The target is a bacterial DUF2283 domain-containing protein. The site in play is mostly strands and loops, with a short stretch of helix, and mixes nonpolar side chains with many charged ones.

Target sequence: MGLRIGRHNFSYVTYDPSSDVIYAKRDSAPSARREPTPEDHVWLFDIDDRFHGVALMEPRERLERDGAVYLTLPSGEQERVAGVEFAVRTDQTFSP

The starting design is a helical minibinder of 63 residues: NEEVNKLIKKIFKIIRDEVKDSELRKKYLVMLAGIIEAYFYSENPISDEEALKMLKDLLKKIQ

The two are predicted to dock like this:
């Protein structure tokens, strides 16, 4: 399983409970550029400047406080992140 | 490494709660995410020592 945000599906998902950070990418390619989001998350772009991932900051804390995690996409639309509850329960990497 | 993860969490909390300048917040978040990727998600990850140094340097910068 992975994270779904709007039409984007991120299958390379890692959660570290000590830092409370989810790092989620569409593929295994390295990120070449990073840009903060309005929610204080981080967009990840690959070498071709394609949006390919996100670092979600404090997803467990946000779930507890707000009941959901929201992310503004580079297109400008804000979406609820699907799959966060499962990701924070498992200290595991999700890969295809 | 627990110390690395504790520093990541501490730095983000400071950025979230204490850095009021919008451009500085953005700059520090980008720097933090870069260290996270270099340490956790690179084919040639930086060492625990290098990660700690970079995180401590960032912590000094934002305080």
């Amino acid at each position: 399983m992975g994270l779904r945000i709007g039409r984007h599906n991120f299958s390379y998902v890692t959660y570290d409970p000590s830092s409370d950070v989810i790092y989620a990418k569409r593929d295994s390619a390295p990120s070449a550029r990073r840009e903060p989001t309005p929610e204080d998350h981080v967009w990840l772009f690959d070498i071709d400047d394609r949006f390919h991932g996100v670092a979600l900051m404090e997803p467990r804390e946000r779930l507890e406080r707000d009941g959901a995690v929201y992310l503004t996409l580079p297109s400008g639309e804000q979406e609820r992140v699907a799959g966060v509850e499962f990701a924070v329960r498992t200290d595991q990497t999700f890969s295809p | 490494n627990e110390e690395v993860n504790k520093l990541i969490k501490k730095i983000f909390k400071i950025i979230r709660d204490e850095v009021k300048d919008s451009e500085l917040r953005k700059k520090y978040l980008v720097m933090l995410a870069g260290i996270i990727e270099a340490y956790f998600y690179s084919e040639n990850p930086i060492s625990d020592e290098e990660a700690l140094k970079m995180l401590k340097d960032l912590l000094k910068k934002i305080q």

All structures and binding effects here are computed, and none comes from a laboratory measurement. Each mutant is built on and compared with the best design so far, called the template.

## Mutant 1: p.Asn5Ser

Due to p.Asn5Ser, the predicted interaction is greatly reinforced. In the binder's first helix, serine keeps asparagine's hydrogen bond to target Asp16 and its packing against Ser18 and Ser19. Binder Glu2 also gains a hydrogen bond to target Ser18, so the shorter side chain may let the helix settle better against this loop. This mutant becomes the template.

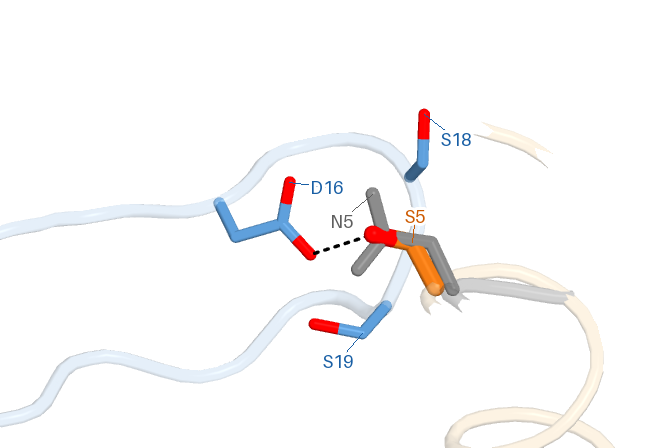
The p.Asn5Ser replacement, with the old side chain in gray, the new one in orange, and target Asp16, Ser18 and Ser19 in blue. Throughout, dashed lines are the polar contacts of just the one model drawn; the description keeps to bonds found in a majority of the models.

## Mutant 2: p.Val30Pro and p.Glu37Arg

For p.Val30Pro with p.Glu37Arg, the predicted call is sharply reduced binding. Glu37, in the binder's second helix, hydrogen-bonds to target Tyr23 and Ser31 and forms salt bridges with target Lys25 and Arg34. Arginine loses these bonds and puts positive charge beside both basic residues. Proline keeps valine's contacts but may strain the helix. The template stays.

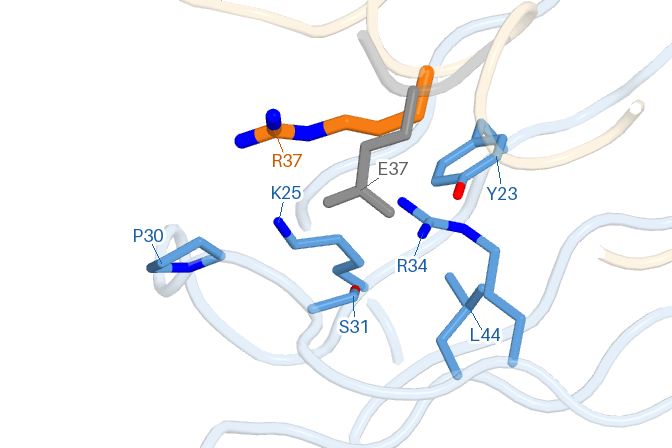
The p.Glu37Arg replacement near target Tyr23, Lys25, Ser31 and Arg34.

## Mutant 3: p.Arg16Asn and p.Val30Asp

If the binder acquires p.Arg16Asn and p.Val30Asp, the complex is expected to be far less stable. Position 16 loses its salt bridges to target Glu58 and Glu61, although binder Lys13 takes them up. Position 30 trades packing against target Arg34 and Pro36 for polar bonds to Arg34, and binder Ile36 loses contact with target Tyr23. The new charge pairs apparently cannot cover these losses, and neither replacement is kept.

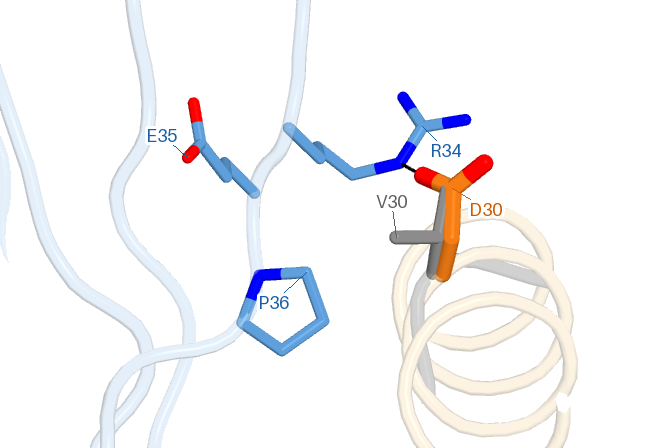
The p.Val30Asp replacement beside target Arg34, Glu35 and Pro36.

## Mutant 4: p.Lys9Thr and p.Arg25Tyr

With p.Lys9Thr and p.Arg25Tyr, predicted binding is about on par with the template, which stays. Threonine only grazes target Ser19, where lysine rested. Tyrosine swaps a salt bridge to target Asp40 for a hydrogen bond and adds packing against Pro36. That may offset the loss of two other contacts, binder Arg16 with target Glu61 and binder Leu29 with target Asp40.

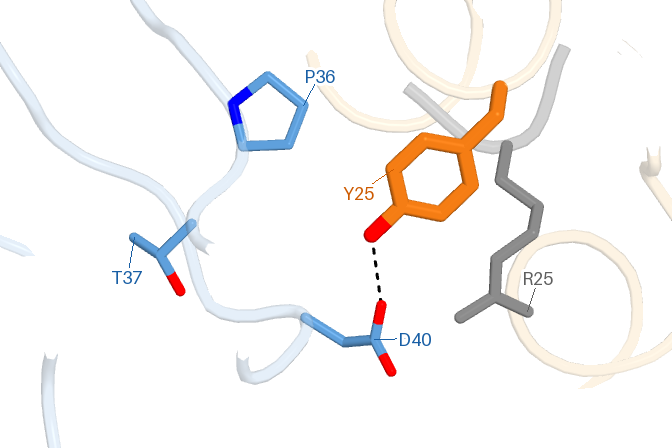
The p.Arg25Tyr replacement with target Pro36, Thr37 and Asp40.

## Mutant 5: p.Arg16Tyr and p.Val30Ile

The p.Arg16Tyr and p.Val30Ile pair seems to hurt predicted binding and is dropped. Tyrosine lies against target Asp40 but cannot make arginine's salt bridges to Glu58 and Glu61, which again pass to binder Lys13. Isoleucine keeps valine's contact with target Pro36 but loses Arg34. Either replacement could be responsible.

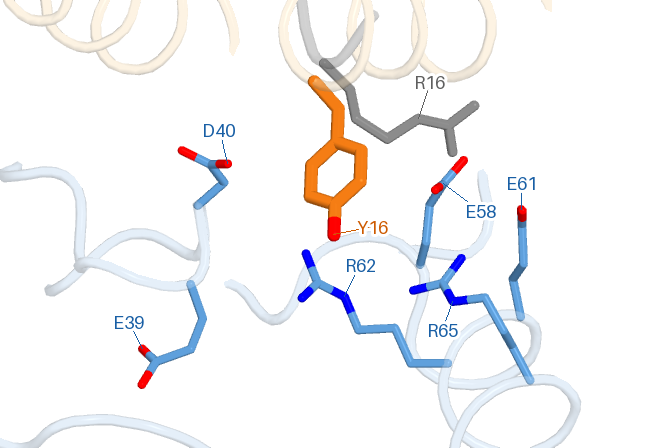
The p.Arg16Tyr replacement with target Asp40, Glu58 and Glu61.

## Mutant 6: p.Leu32Lys and p.Glu37Ile

Due to p.Leu32Lys and p.Glu37Ile, the modelled interaction is badly undermined, so the template stays. The binder cannot be placed reliably, leaving the new contacts unknown. Isoleucine cannot reproduce glutamate's polar network, while lysine brings charge to a position that only brushes target Met57 and may serve the binder's own fold.

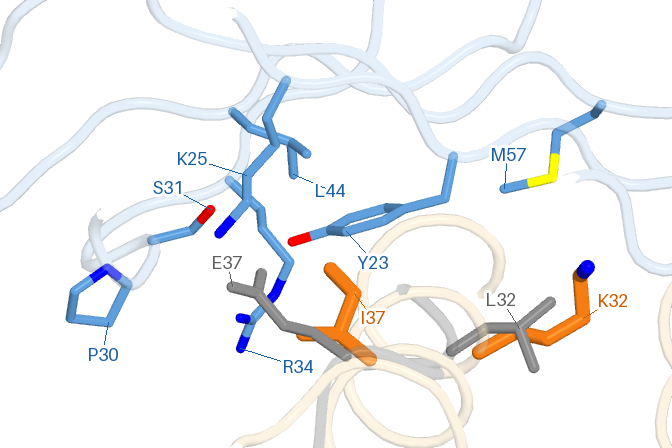
The p.Glu37Ile and p.Leu32Lys replacements with target Tyr23, Lys25, Arg34 and Met57.

## Mutant 7: p.Ser5Asn and p.Gly34Gln

Next come p.Ser5Asn and p.Gly34Gln, and the prediction is much weaker binding. Asparagine still hydrogen-bonds to target Asp16, and glutamine lies against target Arg34, which glycine hardly reaches, so the contacts do not explain the drop. Undoing the first mutant's replacement is a plausible cause. Neither is kept.

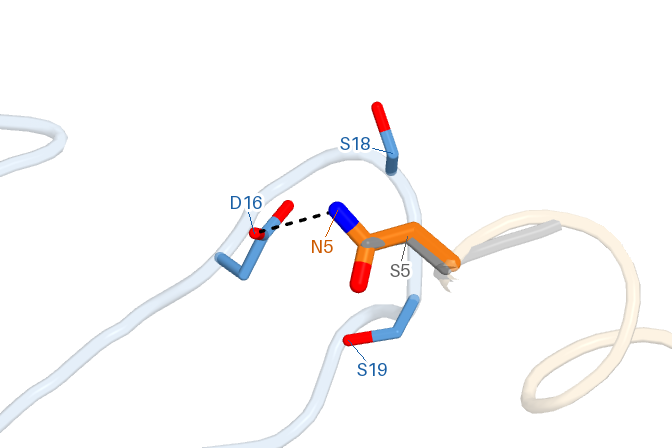
The p.Ser5Asn replacement beside target Asp16, Ser18 and Ser19.

## Mutant 8: p.Arg25Lys and p.Phe40Gly

Given p.Arg25Lys and p.Phe40Gly, the complex is predicted to be more stable. Lysine preserves the salt bridge to target Asp40. Glycine, at the end of the second helix, removes a ring that only skims target Asp16. No new contact explains the gain, though glycine often suits a helix end. Both replacements join the template.

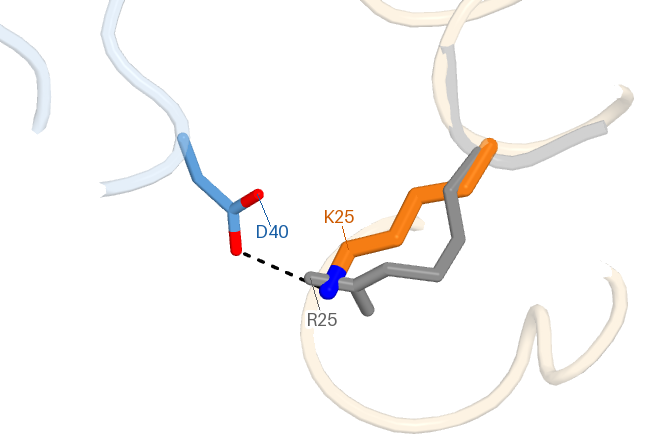
The p.Arg25Lys replacement opposite target Asp40.

## Mutant 9: p.Lys6Leu and p.Gly34Glu

A binder carrying p.Lys6Leu and p.Gly34Glu is computed to bind more tightly than the template. Leucine lightly touches target Ser18, where lysine had no lasting contact. Glutamate reaches farther than glycine and rests against target Arg34, whose positive charge plausibly suits it. Both are carried forward, with their separate effects unknown.

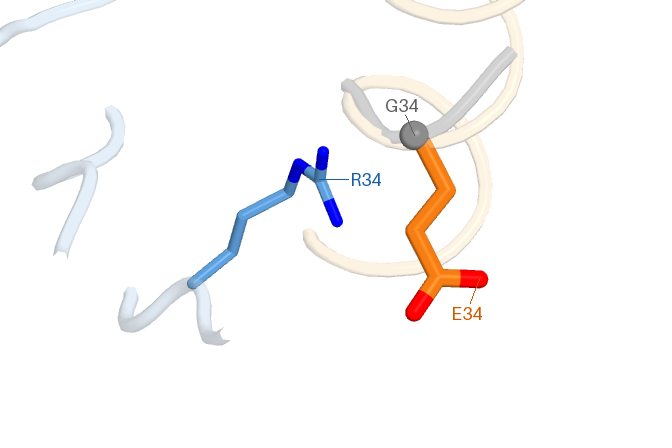
The p.Gly34Glu replacement next to target Arg34.

## Mutant 10: p.Glu2Asp and p.Lys25Arg

Together, p.Glu2Asp and p.Lys25Arg seem to do next to nothing to predicted binding. Each keeps its charge and its contact: a hydrogen bond to target Ser18 from position 2, and a salt bridge to target Asp40 from position 25. The template is unchanged.

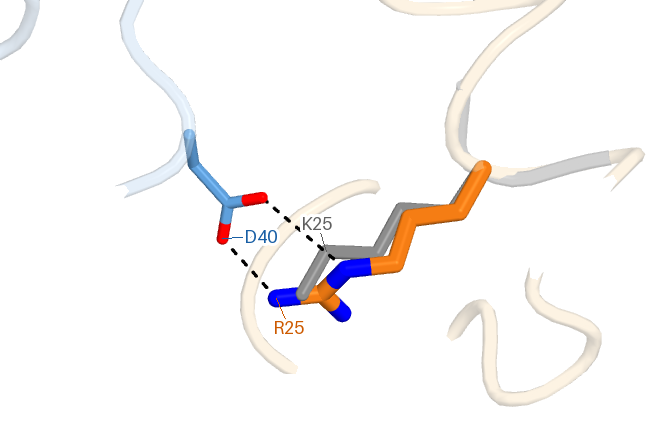
The p.Lys25Arg replacement opposite target Asp40.

## Mutant 11: p.Lys25Trp and p.Leu32Met

With p.Lys25Trp and p.Leu32Met, the predicted interaction is severely weakened. Tryptophan gives up the salt bridge to target Asp40 and finds no stable partner, while methionine, like leucine, only grazes target Met57. The lost bond is the likelier cause, since the tyrosine tolerated here in mutant 4 still bonds to Asp40. Both are discarded.

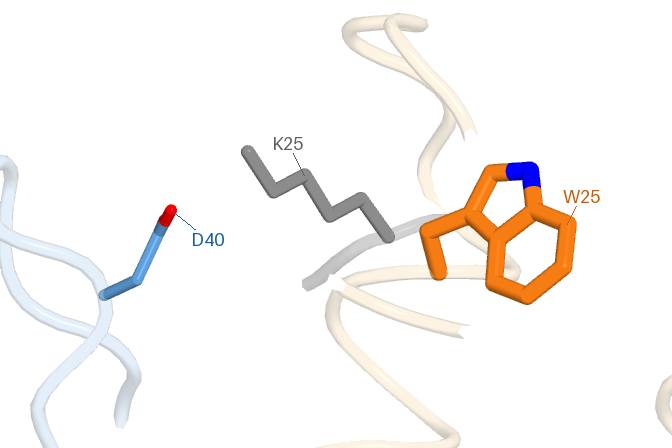
The p.Lys25Trp replacement with target Asp40.

## Mutant 12: p.Leu29Trp and p.Ala33Thr

On p.Leu29Trp with p.Ala33Thr, the predicted call is greatly reduced binding. Tryptophan keeps leucine's contact with target Asp40 but loses Pro36, and threonine sits against target Val42 as alanine does. Binder Ser5, Phe12 and Arg16 each lose a contact too, suggesting that added bulk on the second helix disturbs the first. The template stays.

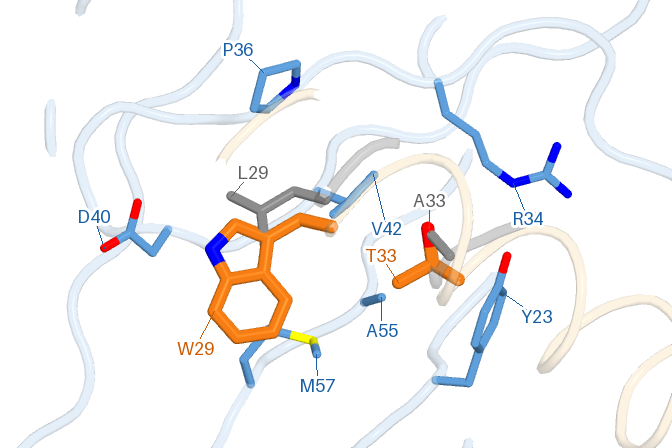
The p.Ala33Thr and p.Leu29Trp replacements with target Pro36, Asp40 and Val42.

## Mutant 13: p.Ile8Thr and p.Ile36Ala

Should the binder take on p.Ile8Thr and p.Ile36Ala, the modelled complex is far less stable. Position 8 still meets target Ser19 and position 36 still meets target Tyr23, but each offers less nonpolar surface. Binder Glu37 also loses its hydrogen bond to Tyr23 and its packing against target Ser31, so the isoleucines may help position it. Both isoleucines stay.

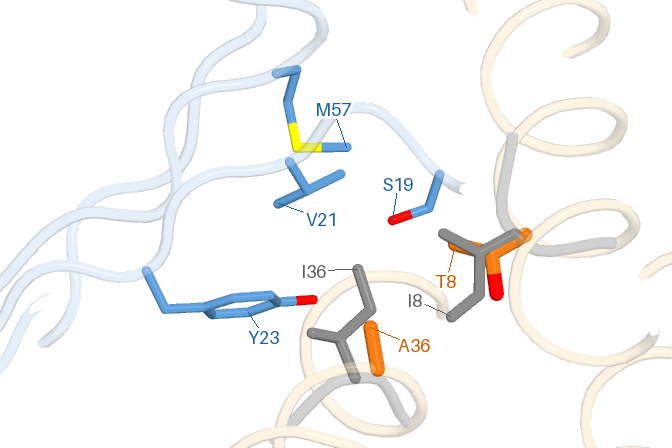
The p.Ile36Ala and p.Ile8Thr replacements with target Ser19, Val21, Tyr23 and Met57.

## Mutant 14: p.Val30Trp and p.Ile36Glu

With p.Val30Trp and p.Ile36Glu, binding is expected to be much looser than the template's. Tryptophan retains valine's partners, target Arg34 and Pro36. Glutamate loses isoleucine's packing against target Tyr23 and brings charge near nonpolar Val21 and Met57, probably a poor match. Among other losses, binder Glu37 no longer pairs with target Lys25. Neither replacement is kept.

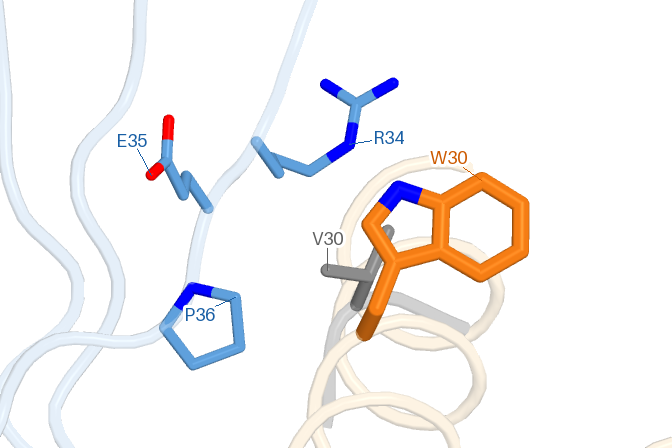
The p.Val30Trp replacement beside target Arg34, Glu35 and Pro36.

## Mutant 15: p.Arg16Lys, p.Lys25Arg and p.Glu34Gly

Combining p.Arg16Lys, p.Lys25Arg and p.Glu34Gly seems to hurt computed binding, so the template stays. Lysine keeps the salt bridges to target Glu58 and Glu61, but arginine now scarcely reaches target Asp40, and glycine gives up most contact with target Arg34. The latter fits a useful role for binder Glu34 without proving it.

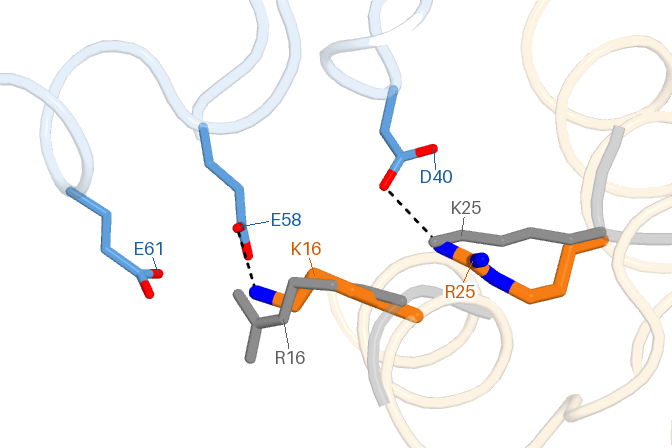
The p.Arg16Lys and p.Lys25Arg replacements with target Asp40, Glu58 and Glu61.

## Mutant 16: p.Glu2Leu, p.Lys9Arg and p.Ile62Ala

Due to p.Glu2Leu, p.Lys9Arg and p.Ile62Ala, the predicted interaction is reinforced. Leucine forfeits the hydrogen bond to target Ser18, arginine rests on target Ser19 as lysine does, and position 62, in the third helix, has no lasting target contact either way. The gain may be indirect: binder Lys13 joins Arg16 in pairing with target Glu58 and Glu61, and binder Ile36 picks up target Val21. All three are kept.

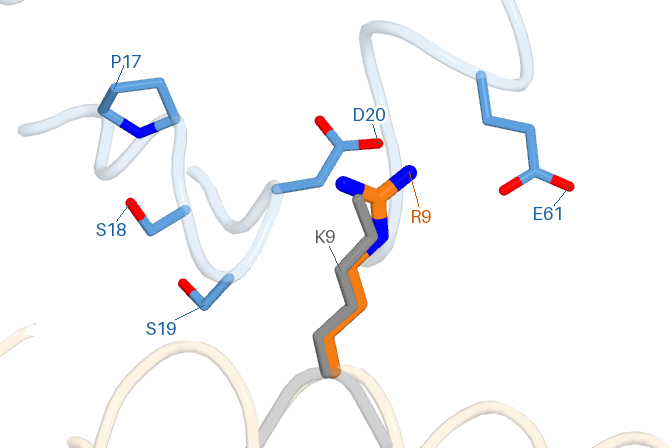
The p.Lys9Arg replacement near target Ser18, Ser19, Asp20 and Glu61.

## What this target wants

Mutant 16 is the best design overall, with a confidently modelled interface and far better predicted binding than the start. It carries p.Glu2Leu, p.Asn5Ser, p.Lys6Leu, p.Lys9Arg, p.Arg25Lys, p.Gly34Glu, p.Phe40Gly and p.Ile62Ala.

Final sequence: NLEVSLLIRKIFKIIRDEVKDSELKKKYLVMLAEIIEAYGYSENPISDEEALKMLKDLLKKAQ

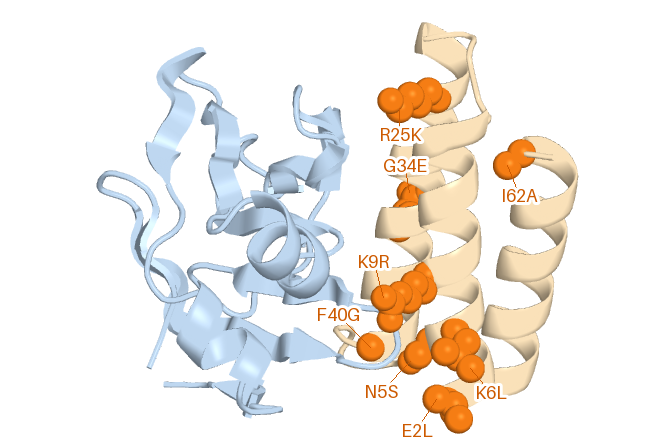
The final complex, with the target in pale blue, the binder in pale orange and side chains that differ from the start as orange spheres.

On the binder's first helix, the predictions favor serine over asparagine at position 5, facing target Asp16, the only replacement tested alone. They also favor positive charge at 16, supported by Lys13, opposite target Glu58 and Glu61. Binder Ile8 and Phe12 supply packing, as does Tyr41 in a later loop, although positions 12, 13 and 41 are never varied.

On the second helix, the favored designs have a side chain at 25 that bonds to target Asp40, such as lysine, and modest nonpolar residues along the middle: Leu29, Val30, Ala33 and Ile36. Binder Glu37 links target Tyr23, Lys25, Ser31 and Arg34, and binder Glu34 adds a second salt bridge to that arginine.

The predictions disfavor designs with extra bulk at binder positions 29 and 33, tryptophan at 25, a neutral residue at 16, a tiny or charged one at 36, or a basic or nonpolar one at 37. Each of these warnings comes from combined replacements, so the blame on any one position remains an inference.